The target is the Cyclic-phosphate processing Receiver domain-containing protein from the Parcubacteria group.

Target sequence: MKIFLDDQAWGDVREARVPRGWRVAVNFAEFKALIEESYETGDKVEAISFDNDLGEGSGELIEGVEIMKWLSERYPEIFRPEVEITVHSENVEAKRNMLGKIKFWQERVDELIAAKDRPDPWNELKVK

Starting binder sequence: MTKEEKEKKAEEVIELMFSNGKRFPNKEEAIIAVLRFVVKEDMEDMYPKMKDKVIKKYEERKKQ

Here is the predicted structure of the unmutated complex.
Amino acid sequence: MKIFLDDQAWGDVREARVPRGWRVAVNFAEFKALIEESYETGDKVEAISFDNDLGEGSGELIEGVEIMKWLSERYPEIFRPEVEITVHSENVEAKRNMLGKIKFWQERVDELIAAKDRPDPWNELKVK
Amino acid sequence: MTKEEKEKKAEEVIELMFSNGKRFPNKEEAIIAVLRFVVKEDMEDMYPKMKDKVIKKYEERKKQ
């Protein structure tokens, strides 16, 4: 499964923007549904391309970087080296920030996987 | 959050982690806790410094 996250990628625009053979998510709900489908069917995620500027077209007021963070926390195994994680945002600062986080998570993917099923120690600590 | 605010919060969190010597029984558990913290709080830029402080805390224990 190859996923293209972009709120502008539907209708006639879809064929111009989305690479051939890629699935499209225009918002968080669709992205989450595709990830869940991947796990339910065994169609493993091979690539994801993120946009950050998910504006009013998405139906949600959430940026692509927040969806990417949700993925790193819930399904960190997707950041293993065999999965191609890219950013197609035209916002230079957003793209730089997202690429930096991807590199951080990829370098530490085994630690993130080990952490996700452990009790959260920060629920008992008063950190503000 | 400014860089200065992140650094202050990172120091406070390290002090909190070691306020009870039994909370993190080994270095590996403490490092994993730091990792979860920086991802949760969007403070990944603080991870190398915080990890190094954790490592130093356990190294000091070995020398005593």

All structures and binding outcomes here are computed predictions, not assay results.

Is predicted binding preserved, improved or reduced following the binder edits p.Glu29Arg + p.Lys40Leu + p.Asp42Glu?

Reduced. In the starting design, Glu29, Lys40 and Asp42 form salt bridges with the target's Arg118, Asp120 and Lys101, respectively. The variant cannot be placed reliably on the target. Reversing one charge and removing another plausibly spoils that pairing, and the starting design remains the running best.

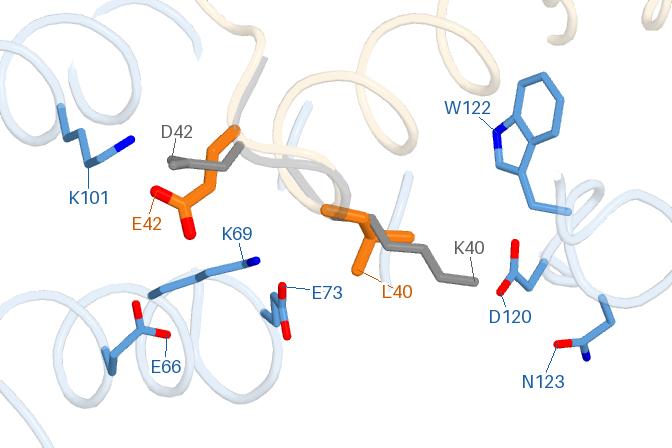
The edits p.Lys40Leu + p.Asp42Glu near target Lys69, Lys101 and Asp120, with old side chains gray, new ones orange and target residues blue. Only one of the repeated predictions is pictured each time, with dashes for its possible hydrogen bonds; a bond that most other predictions lack is treated as absent in the text.

Is predicted binding lower or higher after p.Ala33Ile + p.Arg36Tyr + p.Tyr47Thr?

Much lower, with no dependable binding arrangement. The binder's Arg36 normally hydrogen-bonds to the target backbone at Ala115, Arg118 and Pro119, a pattern tyrosine is unlikely to reproduce. Isoleucine may also crowd target Trp122, while threonine lacks the ring that lies against target Phe104 and Arg108.

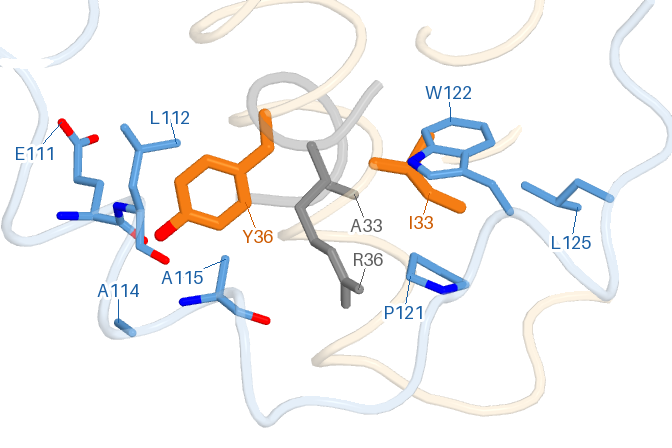
The edits p.Arg36Tyr + p.Ala33Ile, laid onto the earlier pose near target Ala115, Pro121 and Trp122.

Does p.Val39Asn + p.Asp52Glu reduce predicted binding?

Yes, sharply. In the running best, Val39 of the second helix rests against target Glu73, and Asp52 of the third has no lasting partner. The variant's position is too uncertain to read new contacts, and the old ones do not explain the loss.

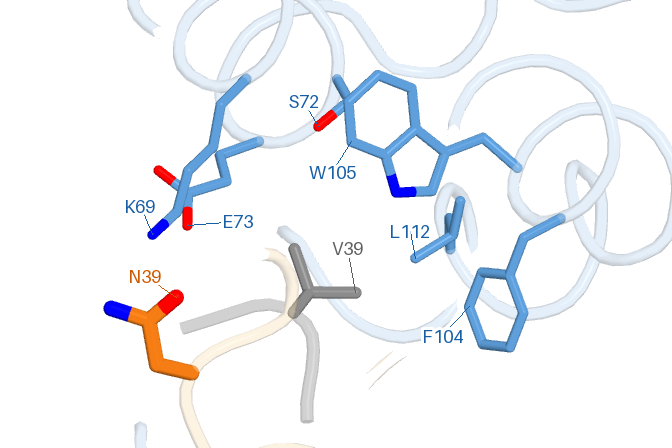
The edit p.Val39Asn, laid onto the earlier pose near target Ser72, Glu73 and Trp105.

Is binding expected to be preserved, improved or reduced following p.Val13Ala + p.Asn26Thr?

Improved, and both edits enter the running best. Alanine in the first helix touches target Trp122 as valine did, while loop position 26 has no steady contact before or after. The binder's Lys9 and Val38 gain target Val127 and Phe104, respectively, though Ala33 stops packing against Trp122. The smaller side chain may let the helices settle differently.

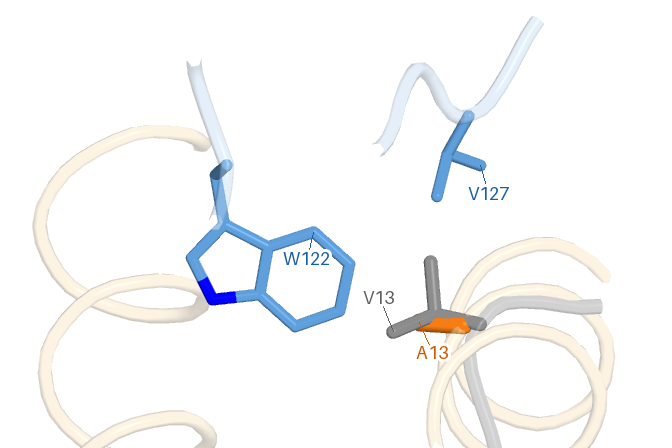
The edit p.Val13Ala beside target Trp122 and Val127.

Is modelled binding lower or higher after p.Lys27Leu + p.Ala33Gly + p.Asp52Ala?

Lower. Positions 27 and 52 make no steady target contact in either form. Ala33 has a backbone hydrogen bond to target Trp122, but Gly33 only grazes that residue, and the binder also loses contacts with target Pro121, Leu125 and Val127. Glycine's flexibility may loosen the second helix.

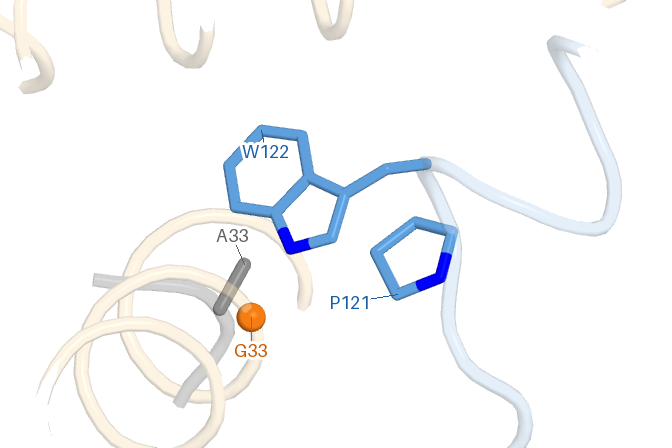
The edit p.Ala33Gly beside target Pro121 and Trp122.

Does p.Leu35Arg + p.Val38Asp + p.Lys40Gly reduce predicted binding?

Yes, greatly, and no reliable complex emerges. The binder's Leu35 and Val38 cover target Phe104, with Leu35 also reaching Glu111 and Leu112. Charged replacements probably suit this largely nonpolar patch poorly, since burying a charge is costly. Glycine also removes the side chain that pairs with target Asp120.

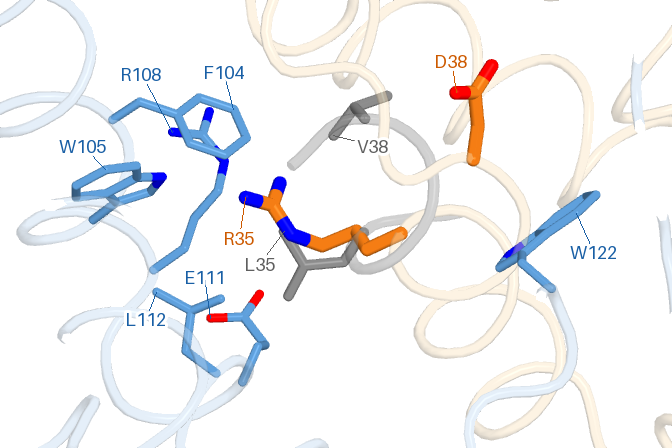
The edits p.Leu35Arg + p.Val38Asp, laid onto the earlier pose near target Phe104, Glu111 and Leu112.

Is computed binding preserved, improved or reduced following p.Met17Phe + p.Ala33Arg + p.Asp42Ile?

Greatly reduced, with the binder's placement unresolved. Its Met17 and Ala33 both meet target Trp122, where bulkier groups may not fit. Asp42, although close to the like-charged target Glu66, forms salt bridges with target Lys69 and Lys101 that isoleucine cannot make.

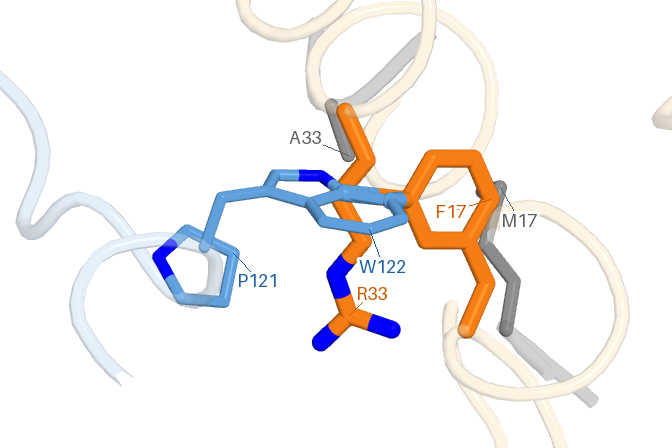
The edits p.Ala33Arg + p.Met17Phe near target Pro121 and Trp122.

Is predicted binding lower or higher after p.Ala13Ile + p.Leu35Trp + p.Phe37Trp?

Much lower. Ile13 adds target Val127 to its Trp122 contact, and Trp35 extends leucine's reach to target Trp105 and Arg108. However, Trp37 keeps only Trp122 and loses Val127, while the binder's Val39 and Lys40 lose their links to target Glu73 and Lys69. The extra bulk may disturb how the second helix sits, so touching more residues need not help.

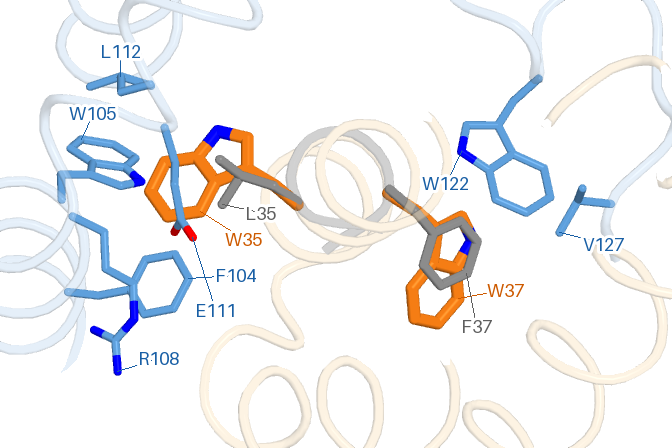
The edits p.Leu35Trp + p.Phe37Trp among target Phe104, Trp105, Arg108, Trp122 and Val127.

Does p.Glu12Tyr + p.Phe37Ile reduce binding in the prediction?

Yes, by a wide margin. Glu12 only brushes target Val127, and Tyr12 finds no lasting partner. Ile37 still touches target Trp122 but trades Val127 for Pro121, and the binder's Met17 and Arg23 lose target Trp122 and Leu125. Phenylalanine's flat ring may support this cluster better than a branched chain.

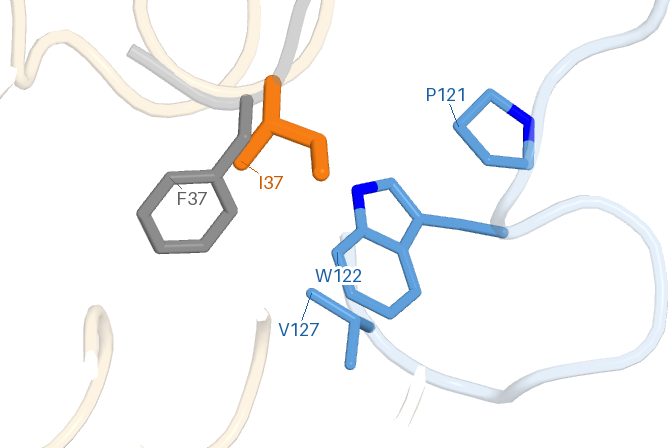
The edit p.Phe37Ile near target Pro121, Trp122 and Val127.

Is predicted binding preserved, improved or reduced following p.Arg36Asn + p.Asp42Trp?

Strongly reduced, and the modelled placement is unreliable. Asparagine is probably too short to reproduce Arg36's hydrogen bonds to the target backbone around Arg118. Tryptophan at binder position 42 offers no negative charge to target Lys69 and Lys101. Either change could account for the drop.

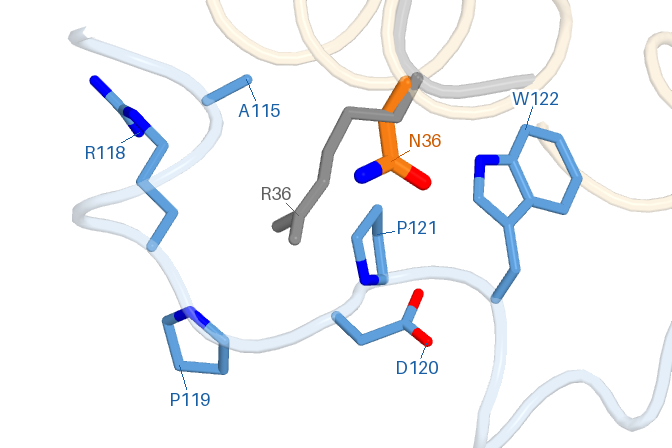
The edit p.Arg36Asn near target Ala115, Arg118, Pro119 and Asp120.

Is binding expected to be lower or higher after p.Ala33Gly + p.Arg36His?

Far lower. Gly33 retains the backbone hydrogen bond to target Trp122 this time. His36 rests against target Ala115 and Pro121 but makes none of arginine's hydrogen bonds to the target backbone, and binder Val38 loses target Phe104. New contacts with target Leu125 and Val127 apparently do not compensate.

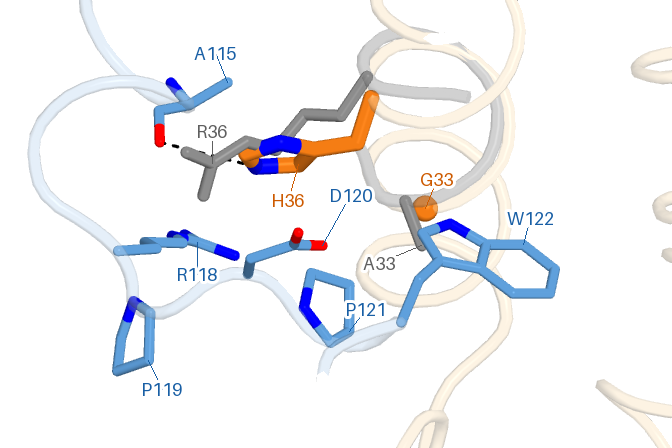
The edits p.Arg36His + p.Ala33Gly near target Ala115, Arg118, Pro121 and Trp122.

Does p.Glu29Asp + p.Val39Asn + p.Pro48Asp reduce predicted binding?

No, it increases it, and all three edits are carried forward. Asp29 forms a salt bridge with target Arg118, which Glu29 only skims in the previous running best. Asp48 pairs with target Arg108, where proline had no steady contact. Asn39 exchanges valine's contacts with target Lys69 and Glu73 for hydrogen bonds to Ser72 and Trp105. The same asparagine belongs to the losing third step, so its value may depend on the accompanying edits.

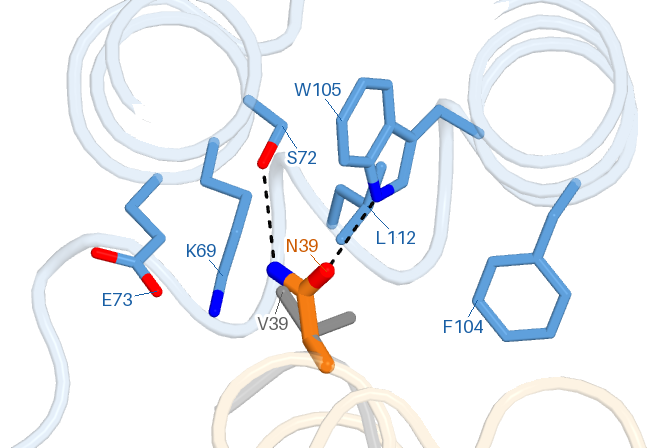
The edit p.Val39Asn among target Ser72, Glu73 and Trp105.

Is modelled binding preserved, improved or reduced following p.Lys3Glu + p.Ile32Val + p.Ala33Gly?

Heavily reduced, with no trustworthy placement. In the running best, Lys3 has no steady target contact, Ile32 lies against target Ala115 and Arg118, and Ala33 against target Pro121 and Trp122. Glycine at 33 has now appeared in several losing steps, which makes it a suspect, though it is never tested alone.

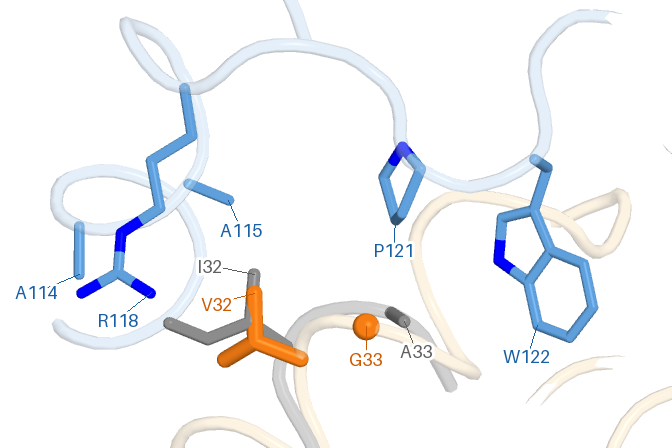
The edits p.Ile32Val + p.Ala33Gly, laid onto the earlier pose near target Ala115, Arg118, Pro121 and Trp122.

Is predicted binding lower or higher after p.Lys9His + p.Ile32Val?

Much higher, and this becomes the running best. Position 9 has no steady contact before or after, and Val32 keeps isoleucine's contacts with target Ala115 and Arg118. Binder Glu28 now touches Arg118 too, while Ala13 and Leu35 lose target Trp122 and Glu111. These modest shifts do not explain so large a gain, but they do suggest valine alone did not sink the previous step.

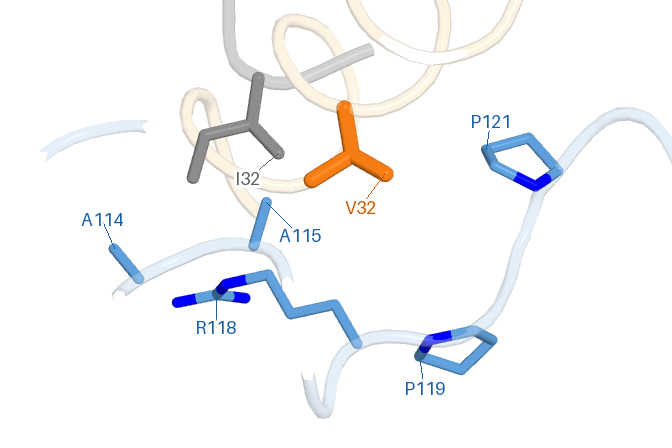
The edit p.Ile32Val beside target Ala115 and Arg118.

Does p.Asp48Trp + p.Lys51Arg reduce computed binding?

Yes, severely. On the binder's third helix, Asp48 and Lys51 form salt bridges with target Arg108 and Glu111. Trp48 merely leans on Arg108, and Arg51, despite keeping its charge, has no steady partner. The binder shifts, and its Thr26 and Glu28 lose target Arg118, suggesting that the salt bridges help hold its orientation.

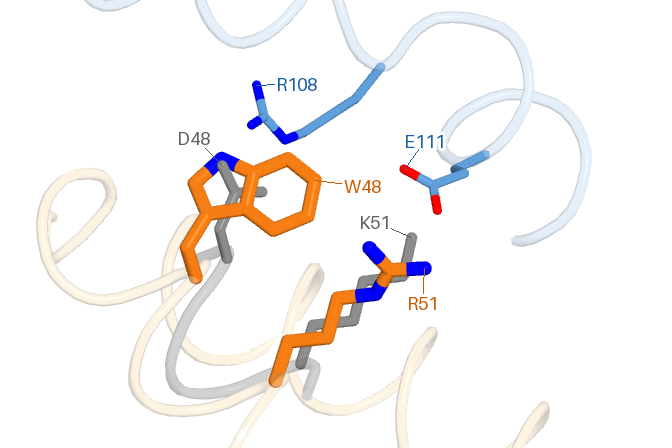
The edits p.Asp48Trp + p.Lys51Arg near target Arg108 and Glu111.

Is predicted binding preserved, improved or reduced following p.Asn39Arg + p.Tyr47Phe?

Markedly reduced. In the running best, Asn39 hydrogen-bonds to target Lys69, Ser72, Glu73 and Trp105. Arginine bonds only to Ser72, though it touches Glu73 and Trp105. Phe47 keeps tyrosine's packing against target Phe104 and Arg108 but lacks the hydroxyl that bonds to Glu111. The lost hydrogen bonds at both sites may matter more than the packing that remains.

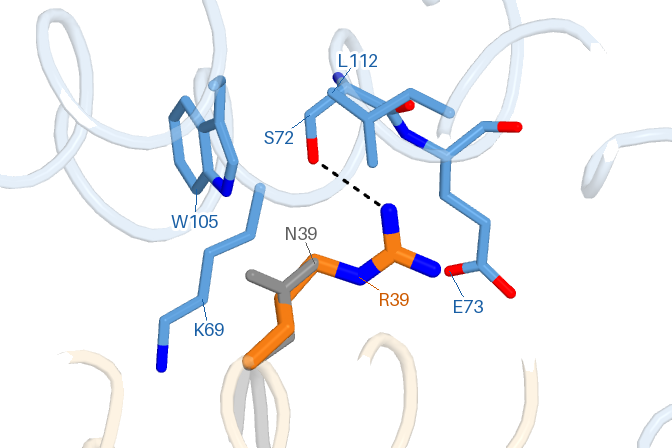
The edit p.Asn39Arg among target Lys69, Ser72, Glu73 and Trp105.

Is modelled binding lower or higher after p.Thr26Gln + p.Arg36Phe?

Far lower. Thr26 hydrogen-bonds to target Arg118 in the running best, whereas Gln26 has no lasting contact. Phe36 touches target Asp120 and Pro121 but gives up arginine's contact with Glu73 and its hydrogen bond to the Ala115 backbone. Binder Val32 also loses Ala115, so this part of the interface seems to rely on its polar anchors.

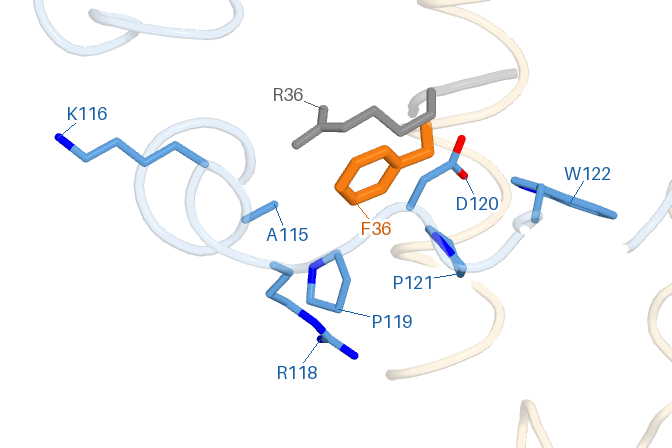
The edit p.Arg36Phe near target Ala115, Asp120 and Pro121.

Does p.Ala33Met + p.Phe37Val reduce predicted binding?

Yes, substantially. Met33 touches target Pro121 and Trp122 but loses alanine's backbone hydrogen bond to Trp122. Val37 still meets Trp122, with a smaller surface than phenylalanine offers. The binder's Phe24 loses target Pro121, and its Thr26 and Glu28 lose target Arg118, suggesting that the redistributed bulk upsets the nearby fit.

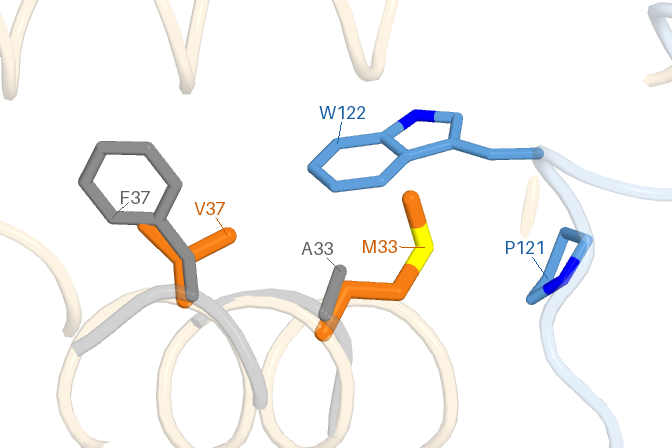
The edits p.Ala33Met + p.Phe37Val beside target Pro121 and Trp122.

Which design is best overall?

The one from the fourteenth step, carrying p.Lys9His + p.Val13Ala + p.Asn26Thr + p.Glu29Asp + p.Ile32Val + p.Val39Asn + p.Pro48Asp. It is predicted to bind far better than the starting design, and its interface is modelled with confidence.

Final binder sequence: MTKEEKEKHAEEAIELMFSNGKRFPTKEDAIVAVLRFVNKEDMEDMYDKMKDKVIKKYEERKKQ

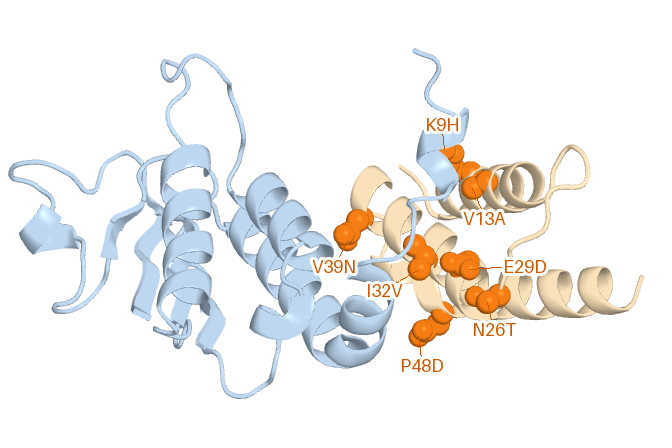
The whole final complex, with the target pale blue, the binder pale orange and side chains that differ from the start as orange spheres.

What does this target want from a binder?

The predictions favor a close nonpolar fit around target Pro121, Trp122 and Leu125, supplied by binder Leu16, Met17, Phe24, a small Ala33 and an aromatic Phe37. Binder Val32, Leu35 and Val38 cover target Ala115, Leu112 and Phe104, respectively.

Around that packing, they favor well-placed polar groups. The binder's long Arg36 reaches the target backbone at Ala115, its compact Asn39 bonds to target Ser72, Glu73 and Trp105, and its Thr26 and Tyr47 offer hydroxyls to target Arg118 and Glu111. Acidic binder residues meet the target's positive charges: Asp29 with Arg118, Asp42 with Lys69 and Lys101, Glu44 with Lys101, and Asp48 with Arg108. Binder Lys51 complements target Glu111.

The predictions disfavor replacing Arg36 or Phe37, putting glycine or a bulky residue at 33, adding charge at 35 and 38, and trading salt bridges for hydrophobic bulk. Because every step combines edits, these preferences are inferred from patterns, and no single edit's effect is isolated.